Researcher: A histidine sits at the edge of a proline-rich loop in our target, a CobW C-terminal domain-containing protein from Mycobacteriales. That loop and nearby helices and strands form the site for a nanobody.

The target sequence: MTFTAERPFHPERLEAALAQLQRLLRSKGFFWLASRPDLAAIWSQAGPNLTFEAGAYWSALDMPPGQELVFIGIKLDRPHVRDLLNSALLTDVELDAGPQAWLRYPDPFPHWGAAHEHA

The starting nanobody: EVQLVESGGGLVQPGGSLRLSCTTSTSISSLDSVGWYRQAPGKQRELVASITRRGLRFYADSMKGRFTISRDNARNTVFLEMNNLTTEDTAVYYCNAWLGETSRLGRDYWGQGTQVTVSS

Structure prediction before any mutation:
Amino acid sequence: MTFTAERPFHPERLEAALAQLQRLLRSKGFFWLASRPDLAAIWSQAGPNLTFEAGAYWSALDMPPGQELVFIGIKLDRPHVRDLLNSALLTDVELDAGPQAWLRYPDPFPHWGAAHEHA
Amino acid sequence: EVQLVESGGGLVQPGGSLRLSCTTSTSISSLDSVGWYRQAPGKQRELVASITRRGLRFYADSMKGRFTISRDNARNTVFLEMNNLTTEDTAVYYCNAWLGETSRLGRDYWGQGTQVTVSS
Repeated sequence: MTFTAERPFHPERLEAALAQLQRLLRSKGFFWLASRPDLAAIWSQAGPNLTFEAGAYWSALDMPPGQELVFIGIKLDRPHVRDLLNSALLTDVELDAGPQAWLRYPDPFPHWGAAHEHA
Repeated sequence: EVQLVESGGGLVQPGGSLRLSCTTSTSISSLDSVGWYRQAPGKQRELVASITRRGLRFYADSMKGRFTISRDNARNTVFLEMNNLTTEDTAVYYCNAWLGETSRLGRDYWGQGTQVTVSS
């Protein structure tokens, strides 16, 4: 299953969605996190274990910011996965509030290394 | 303020194992995340493992398969099981708690660190 979207994830809602998806999935790709909006974040998951890493700046990529995530499982409930991930995307109101508002969202994910924060 | 006390560091031979503990002064369930970072001499501090309020476990890619984070909420303690250690794991290991009001204005709390030395 591939998930794509052109708006960022809300960090708290993404954490809640992932907690419901954690157990039996493999997933990978890149994503756009509202609380860290300048970097294409790299996503890797094997079952309950996650790795988020900083990728390139969106400004250095020849593509708009967004999500491209691949979920792999034999009994994958695709509508449920899609609904959870969609619920984690910013709403129209949140998107309109802009990056200054997004930078204030609580972000429970680990900090990337200092080498990844060169912006 | 959140106070963090690490224990369990020490000297171990290559291939050995250690268990680090971190006791927090507040309920772990009130923190957005608790975890472990390490810093070797001359290197930048790096993530080892972190566990979020809802129990998501994050690992740096280089730690996968060897290190396991866990917690005991009743004892306000987070553990790091480290297996198959190499000399490259020699560092000071810091317990970290994150309590975020915003992504850039949240507060990190750090322990004093515990030395792990892997040497033959």

Modeller: The structures and binding effects here are all predictions, and none is measured. The nanobody's CDR2 loop meets the target's Glu15 helix and Leu50 strand, while CDR3 follows the target from Leu103 to that histidine, His111. Each candidate carries nanobody mutations and is compared with the reference, the best design so far.

Researcher: In CDR3, Glu101 only grazes target Arg104 and Pro106. Does glutamate 101 to isoleucine render the nanobody less effective at binding?

Modeller: Yes, less effective in the prediction, so we keep the starting design. Isoleucine grazes the same pair, and the contacts don't explain the loss.

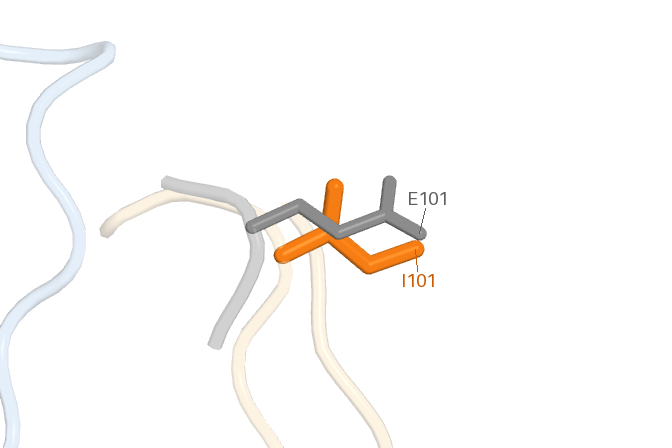
Glutamate 101 to isoleucine, with the old side chain gray, the new one orange, and target residues, in close-ups that include them, blue. The close-ups each come from a single predicted structure, whose polar contacts are dashed; a bond that most other predictions lack is treated as absent in the text.

Researcher: At the same lightly touching position, is the glutamate 101 to proline candidate a weaker or stronger partner?

Modeller: Stronger, it appears from the model, and it becomes the reference. Proline rests against target Arg104 and Tyr105, and nanobody Gly100 gains a backbone hydrogen bond with target Asp107, though CDR2 sheds some contacts. The ring probably holds CDR3 in a suitable shape.

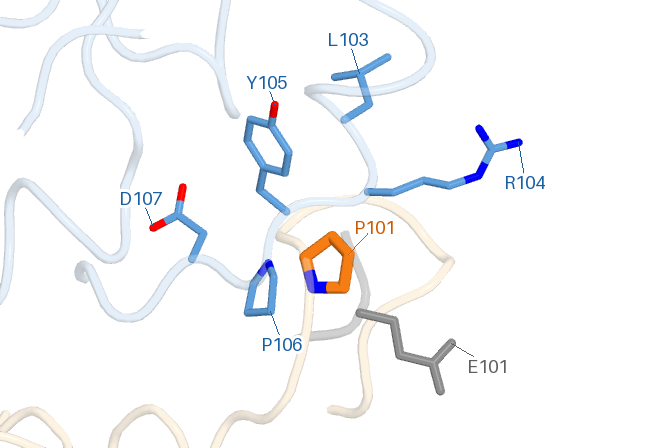
Glutamate 101 to proline, with the designs superimposed beside target Arg104, Tyr105 and Asp107.

Researcher: Given that backbone bond to target Asp107, does glycine 100 to leucine improve recognition?

Modeller: No, predicted recognition worsens. Leucine touches target Pro106, but the bond disappears, as does nanobody Pro101's contact with target Arg104. The loop may need glycine's backbone freedom here.

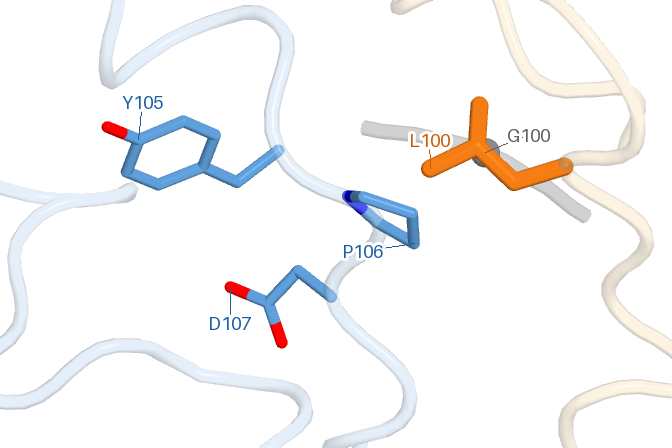
Glycine 100 to leucine, near target Tyr105, Pro106 and Asp107.

Researcher: Nanobody Ser50 brushes target Pro110, and nanobody Ser103 brushes target Leu103. With serine 50 to tryptophan and serine 103 to tryptophan, is binding stronger or weaker than the reference's?

Modeller: Far weaker, as computed, with no reliable placement on the target. There may be too little room for such large rings, but either mutation could be responsible.

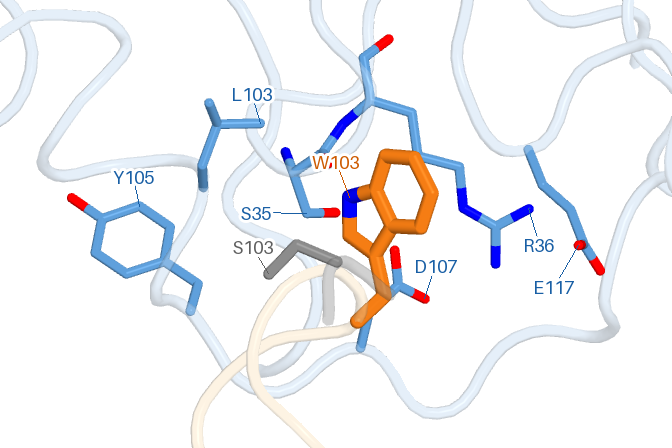
Serine 103 to tryptophan, with the designs superimposed near target Ser35, Leu103 and Tyr105.

Researcher: In CDR2, Leu56 lies against target Leu18 and Leu50. Does leucine 56 to phenylalanine make binding less effective?

Modeller: Yes, it is predicted to be much less effective. Phenylalanine meets the same leucines, so the contacts give no clear cause. This hydrophobic patch may fit a branched chain better than a flat ring.

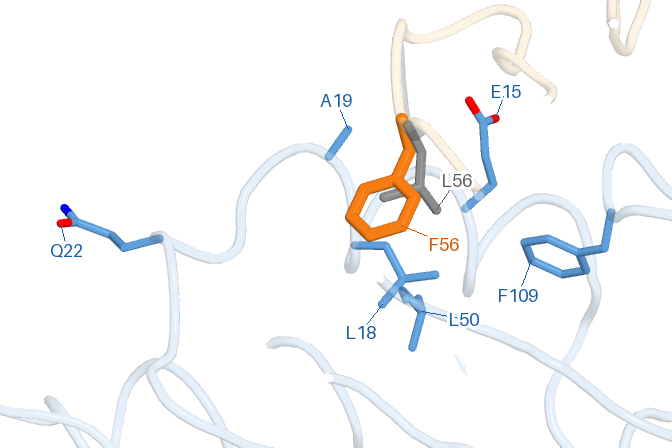
Leucine 56 to phenylalanine, among target Leu18, Ala19 and Leu50.

Researcher: In CDR3, Leu105 leans on target Arg104. Does leucine 105 to valine give a weaker or stronger partner?

Modeller: Weaker, the prediction suggests. Valine keeps no steady contact, probably being too short to reach the arginine. Nanobody Asp108 gains a hydrogen bond to target His111, evidently without compensating.

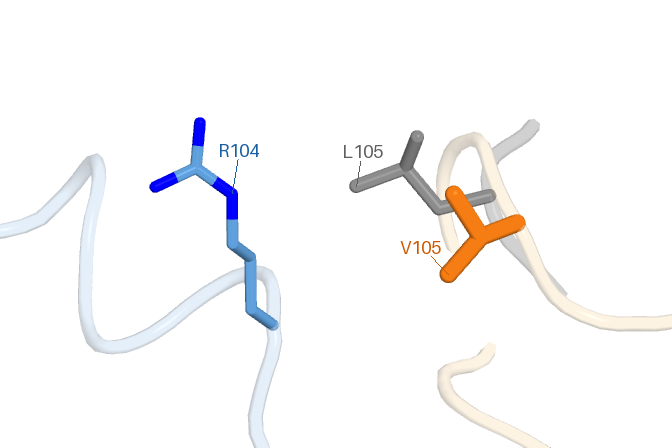
Leucine 105 to valine, beside target Arg104.

Researcher: Gly55 in CDR2 scarcely reaches target Gln22. Does glycine 55 to isoleucine confer improved recognition?

Modeller: No, modelled recognition is essentially unaffected, so glycine stays. The isoleucine's backbone hydrogen-bonds to target Gln22, and nanobody Lys64 meets target Asn49, but the added side chain seems to contribute little.

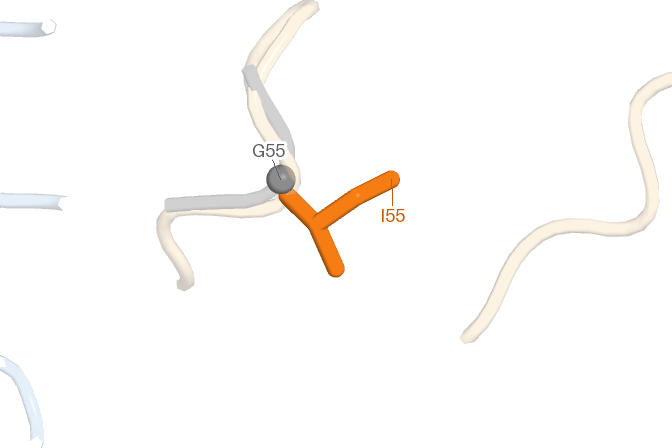
Glycine 55 to isoleucine, in close-up.

Researcher: Nanobody Arg54 contacts target Glu15 and Ala16, with a salt bridge and a backbone hydrogen bond to the glutamate. Nanobody Thr102 touches target Asp107. Is arginine 54 to leucine with threonine 102 to tyrosine a stronger or weaker binder than the reference?

Modeller: Stronger by prediction, and both mutations carry forward. Leucine loses the salt bridge but keeps the other contacts. Tyrosine lies against target Arg36, Asp107 and His111 and hydrogen-bonds to the backbone of target Trp112. Its ring and hydroxyl plausibly help, though neither mutation can be credited alone.

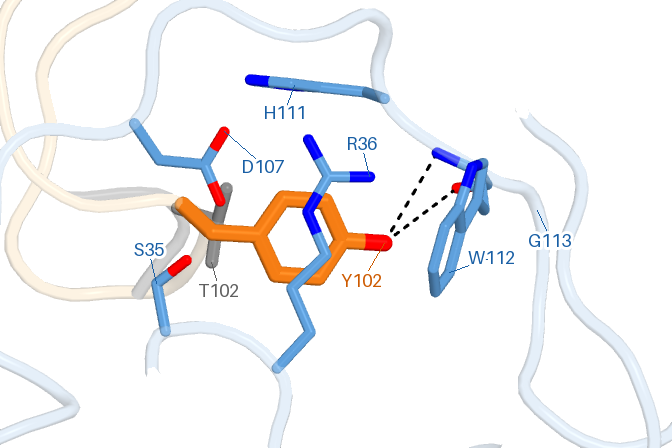
Threonine 102 to tyrosine, among target Arg36, Asp107, His111 and Trp112.

Researcher: Now take that tyrosine and the glycine bonded to target Asp107. Do glycine 100 to isoleucine and tyrosine 102 to arginine render binding less effective?

Modeller: Yes, far less effective in the model. Both new residues touch target Pro106, and arginine forms a salt bridge with target Glu12. However, the glycine's bond, the tyrosine's contacts and nanobody Pro101's packing all go. CDR3 probably shifts, through either mutation or both.

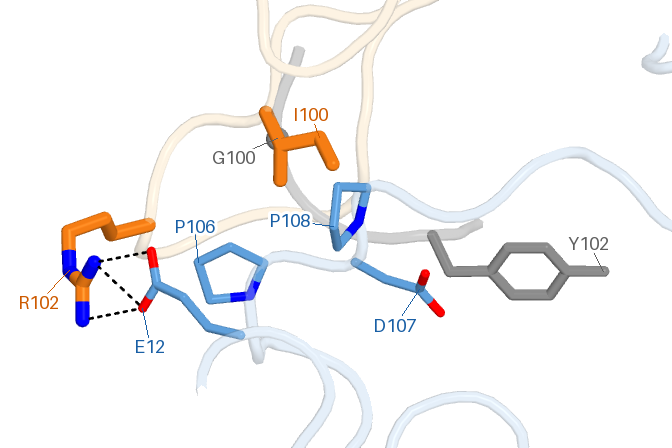
Glycine 100 to isoleucine and tyrosine 102 to arginine, with the designs superimposed near target Glu12, Pro106 and Asp107.

Researcher: Nanobody Pro101 sits against target Arg104 and Tyr105. Is the proline 101 to methionine candidate a weaker or stronger partner?

Modeller: Much weaker, it appears from the prediction. Methionine touches target Arg104 and Pro106, while nanobody Gly100 loses its backbone bond and nanobody Tyr102 leaves target His111. This again suggests that proline's rigidity matters more than hydrophobicity.

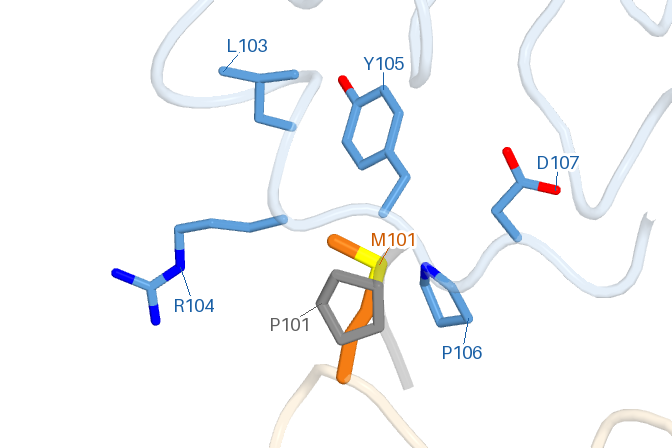
Proline 101 to methionine, with the designs superimposed beside target Arg104, Tyr105 and Pro106.

Researcher: Tyr59 in CDR2 hydrogen-bonds through its backbone to target Leu50 and Thr51. Does tyrosine 59 to glutamine improve recognition?

Modeller: Yes, predicted recognition improves, making this the reference. Glutamine keeps both bonds and touches target Asn49, while nanobody Arg57 gains a backbone bond with target Leu50. A slimmer polar side chain may let CDR2 settle along the strand.

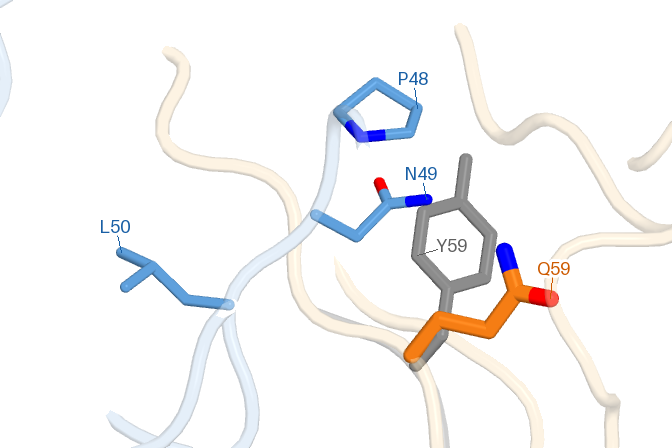
Tyrosine 59 to glutamine, beside target Pro48, Asn49 and Leu50.

Researcher: Nanobody Thr52 hydrogen-bonds to target Glu15 and touches target Pro108, while nanobody Leu105 meets target Arg104. Is threonine 52 to tyrosine with leucine 105 to aspartate stronger or weaker than the reference?

Modeller: It is expected to be far weaker, and no dependable binding arrangement emerges. Tyrosine may crowd the helix, and aspartate may sacrifice packing despite complementing the arginine's charge. Their effects can't be separated.

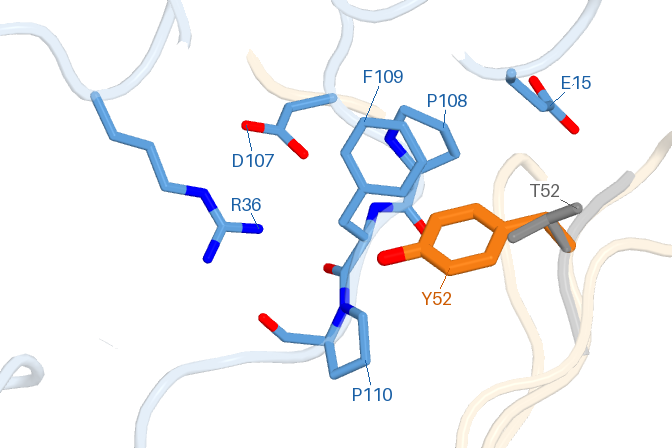
Threonine 52 to tyrosine, with the designs superimposed near target Glu15 and Pro108.

Researcher: Trp98 in CDR3 touches target His111 and hydrogen-bonds to the backbone of target Asp107. Does tryptophan 98 to phenylalanine make the nanobody less effective?

Modeller: No, about equally effective as modelled, so tryptophan stays. Phenylalanine loses the bond but keeps the histidine contact, and nanobody Asp108 gains a hydrogen bond to that histidine. An aromatic ring may be enough.

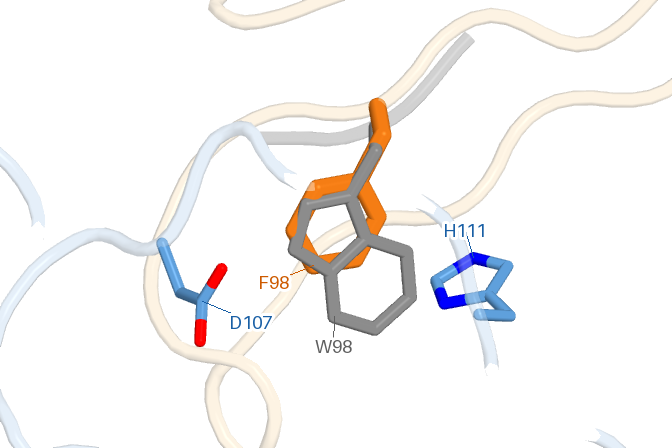
Tryptophan 98 to phenylalanine, beside target Asp107 and His111.

Researcher: Nanobody Leu56 now touches target Glu15, Leu18 and Ala19, and nanobody Phe58 nestles among target Leu50, Phe52, Phe109 and Pro110. Do leucine 56 to valine and phenylalanine 58 to tyrosine give a weaker or stronger partner?

Modeller: Much weaker, the model suggests, with a placement too uncertain to describe. Valine might leave a gap, or tyrosine's hydroxyl might sit poorly among nonpolar groups.

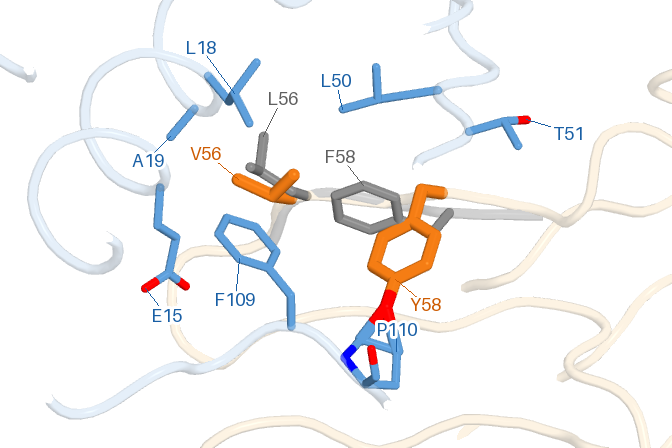
Leucine 56 to valine and phenylalanine 58 to tyrosine, near target Leu18, Leu50 and Phe109.

Researcher: Leu99 in CDR3 has no lasting target contact. Does leucine 99 to arginine improve recognition?

Modeller: No, computed recognition is about the same, and leucine stays. Arginine doesn't engage the target steadily either, which probably explains the tolerance.

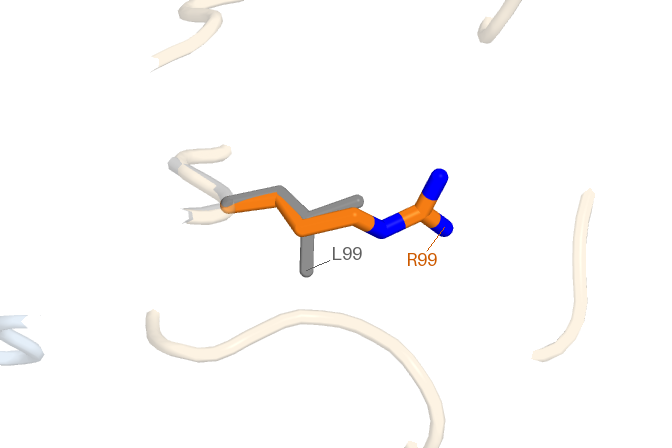
Leucine 99 to arginine, in close-up.

Researcher: Ser33 in CDR1 just reaches target Pro108, and nanobody Phe58 occupies that hydrophobic cluster. Is serine 33 to tryptophan with phenylalanine 58 to valine stronger or weaker than the reference?

Modeller: Far weaker in the prediction. Tryptophan covers target Pro108 through Pro110 and bonds to the backbone there, but valine loses target Phe52 and Phe109, and other CDR2 and CDR3 contacts go. Losing the phenyl ring is a plausible cause, though tryptophan could also contribute.

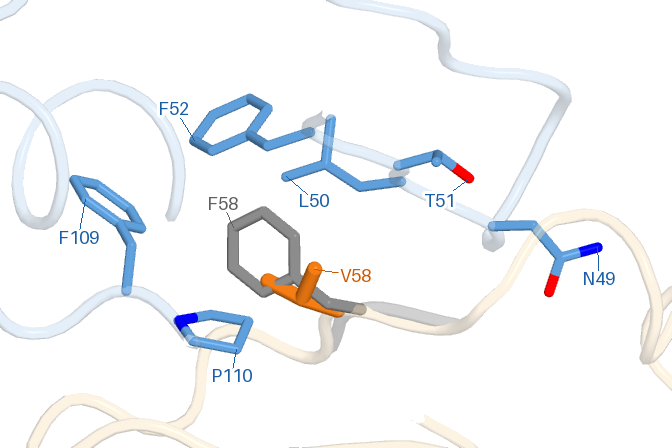
Phenylalanine 58 to valine, among target Leu50, Phe52, Phe109 and Pro110.

Researcher: Nanobody Leu54 rests on target Glu15 and Ala16, its backbone bonded to the glutamate. Does leucine 54 to proline render binding less effective?

Modeller: Yes, far less effective by prediction, with no trustworthy model of the complex. Proline lacks a backbone amide hydrogen and restricts the chain, so it may break that bond or distort CDR2.

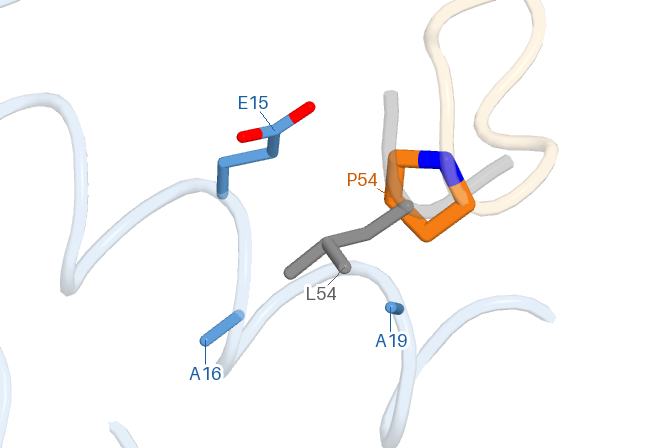
Leucine 54 to proline, near target Glu15, Ala16 and Ala19.

Researcher: Which design is best overall?

Modeller: The one combining arginine 54 to leucine, tyrosine 59 to glutamine, glutamate 101 to proline and threonine 102 to tyrosine. It is predicted to bind far better than the start, with a confidently modelled interface.

Its sequence: EVQLVESGGGLVQPGGSLRLSCTTSTSISSLDSVGWYRQAPGKQRELVASITRLGLRFQADSMKGRFTISRDNARNTVFLEMNNLTTEDTAVYYCNAWLGPYSRLGRDYWGQGTQVTVSS

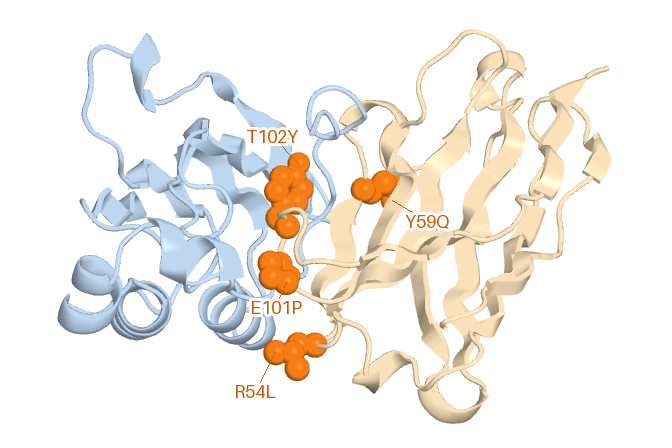
The final complex, with the target pale blue, the nanobody pale orange and the mutated side chains as orange spheres.

Researcher: What does this target want from a binder?

Modeller: In CDR2, the predictions favor Leu56 and Phe58 against the target's hydrophobic patch, small polar Thr52 and the backbone of Leu54 facing the helix glutamate, and Gln59 along the strand. In CDR3, they favor flexible Gly100 beside rigid Pro101, aromatic rings at 98 and 102 against target His111, and leucine's reach at 105. The preferences at nanobody positions 52, 58 and 102, and for leucine over arginine at 54, rest on paired mutations.

The predictions argue against bulk at nanobody position 100, phenylalanine at 56, proline at 54 and tryptophans at both 50 and 103. Extra contacts seem worth little when they cost the backbone hydrogen bonds and close packing already in place.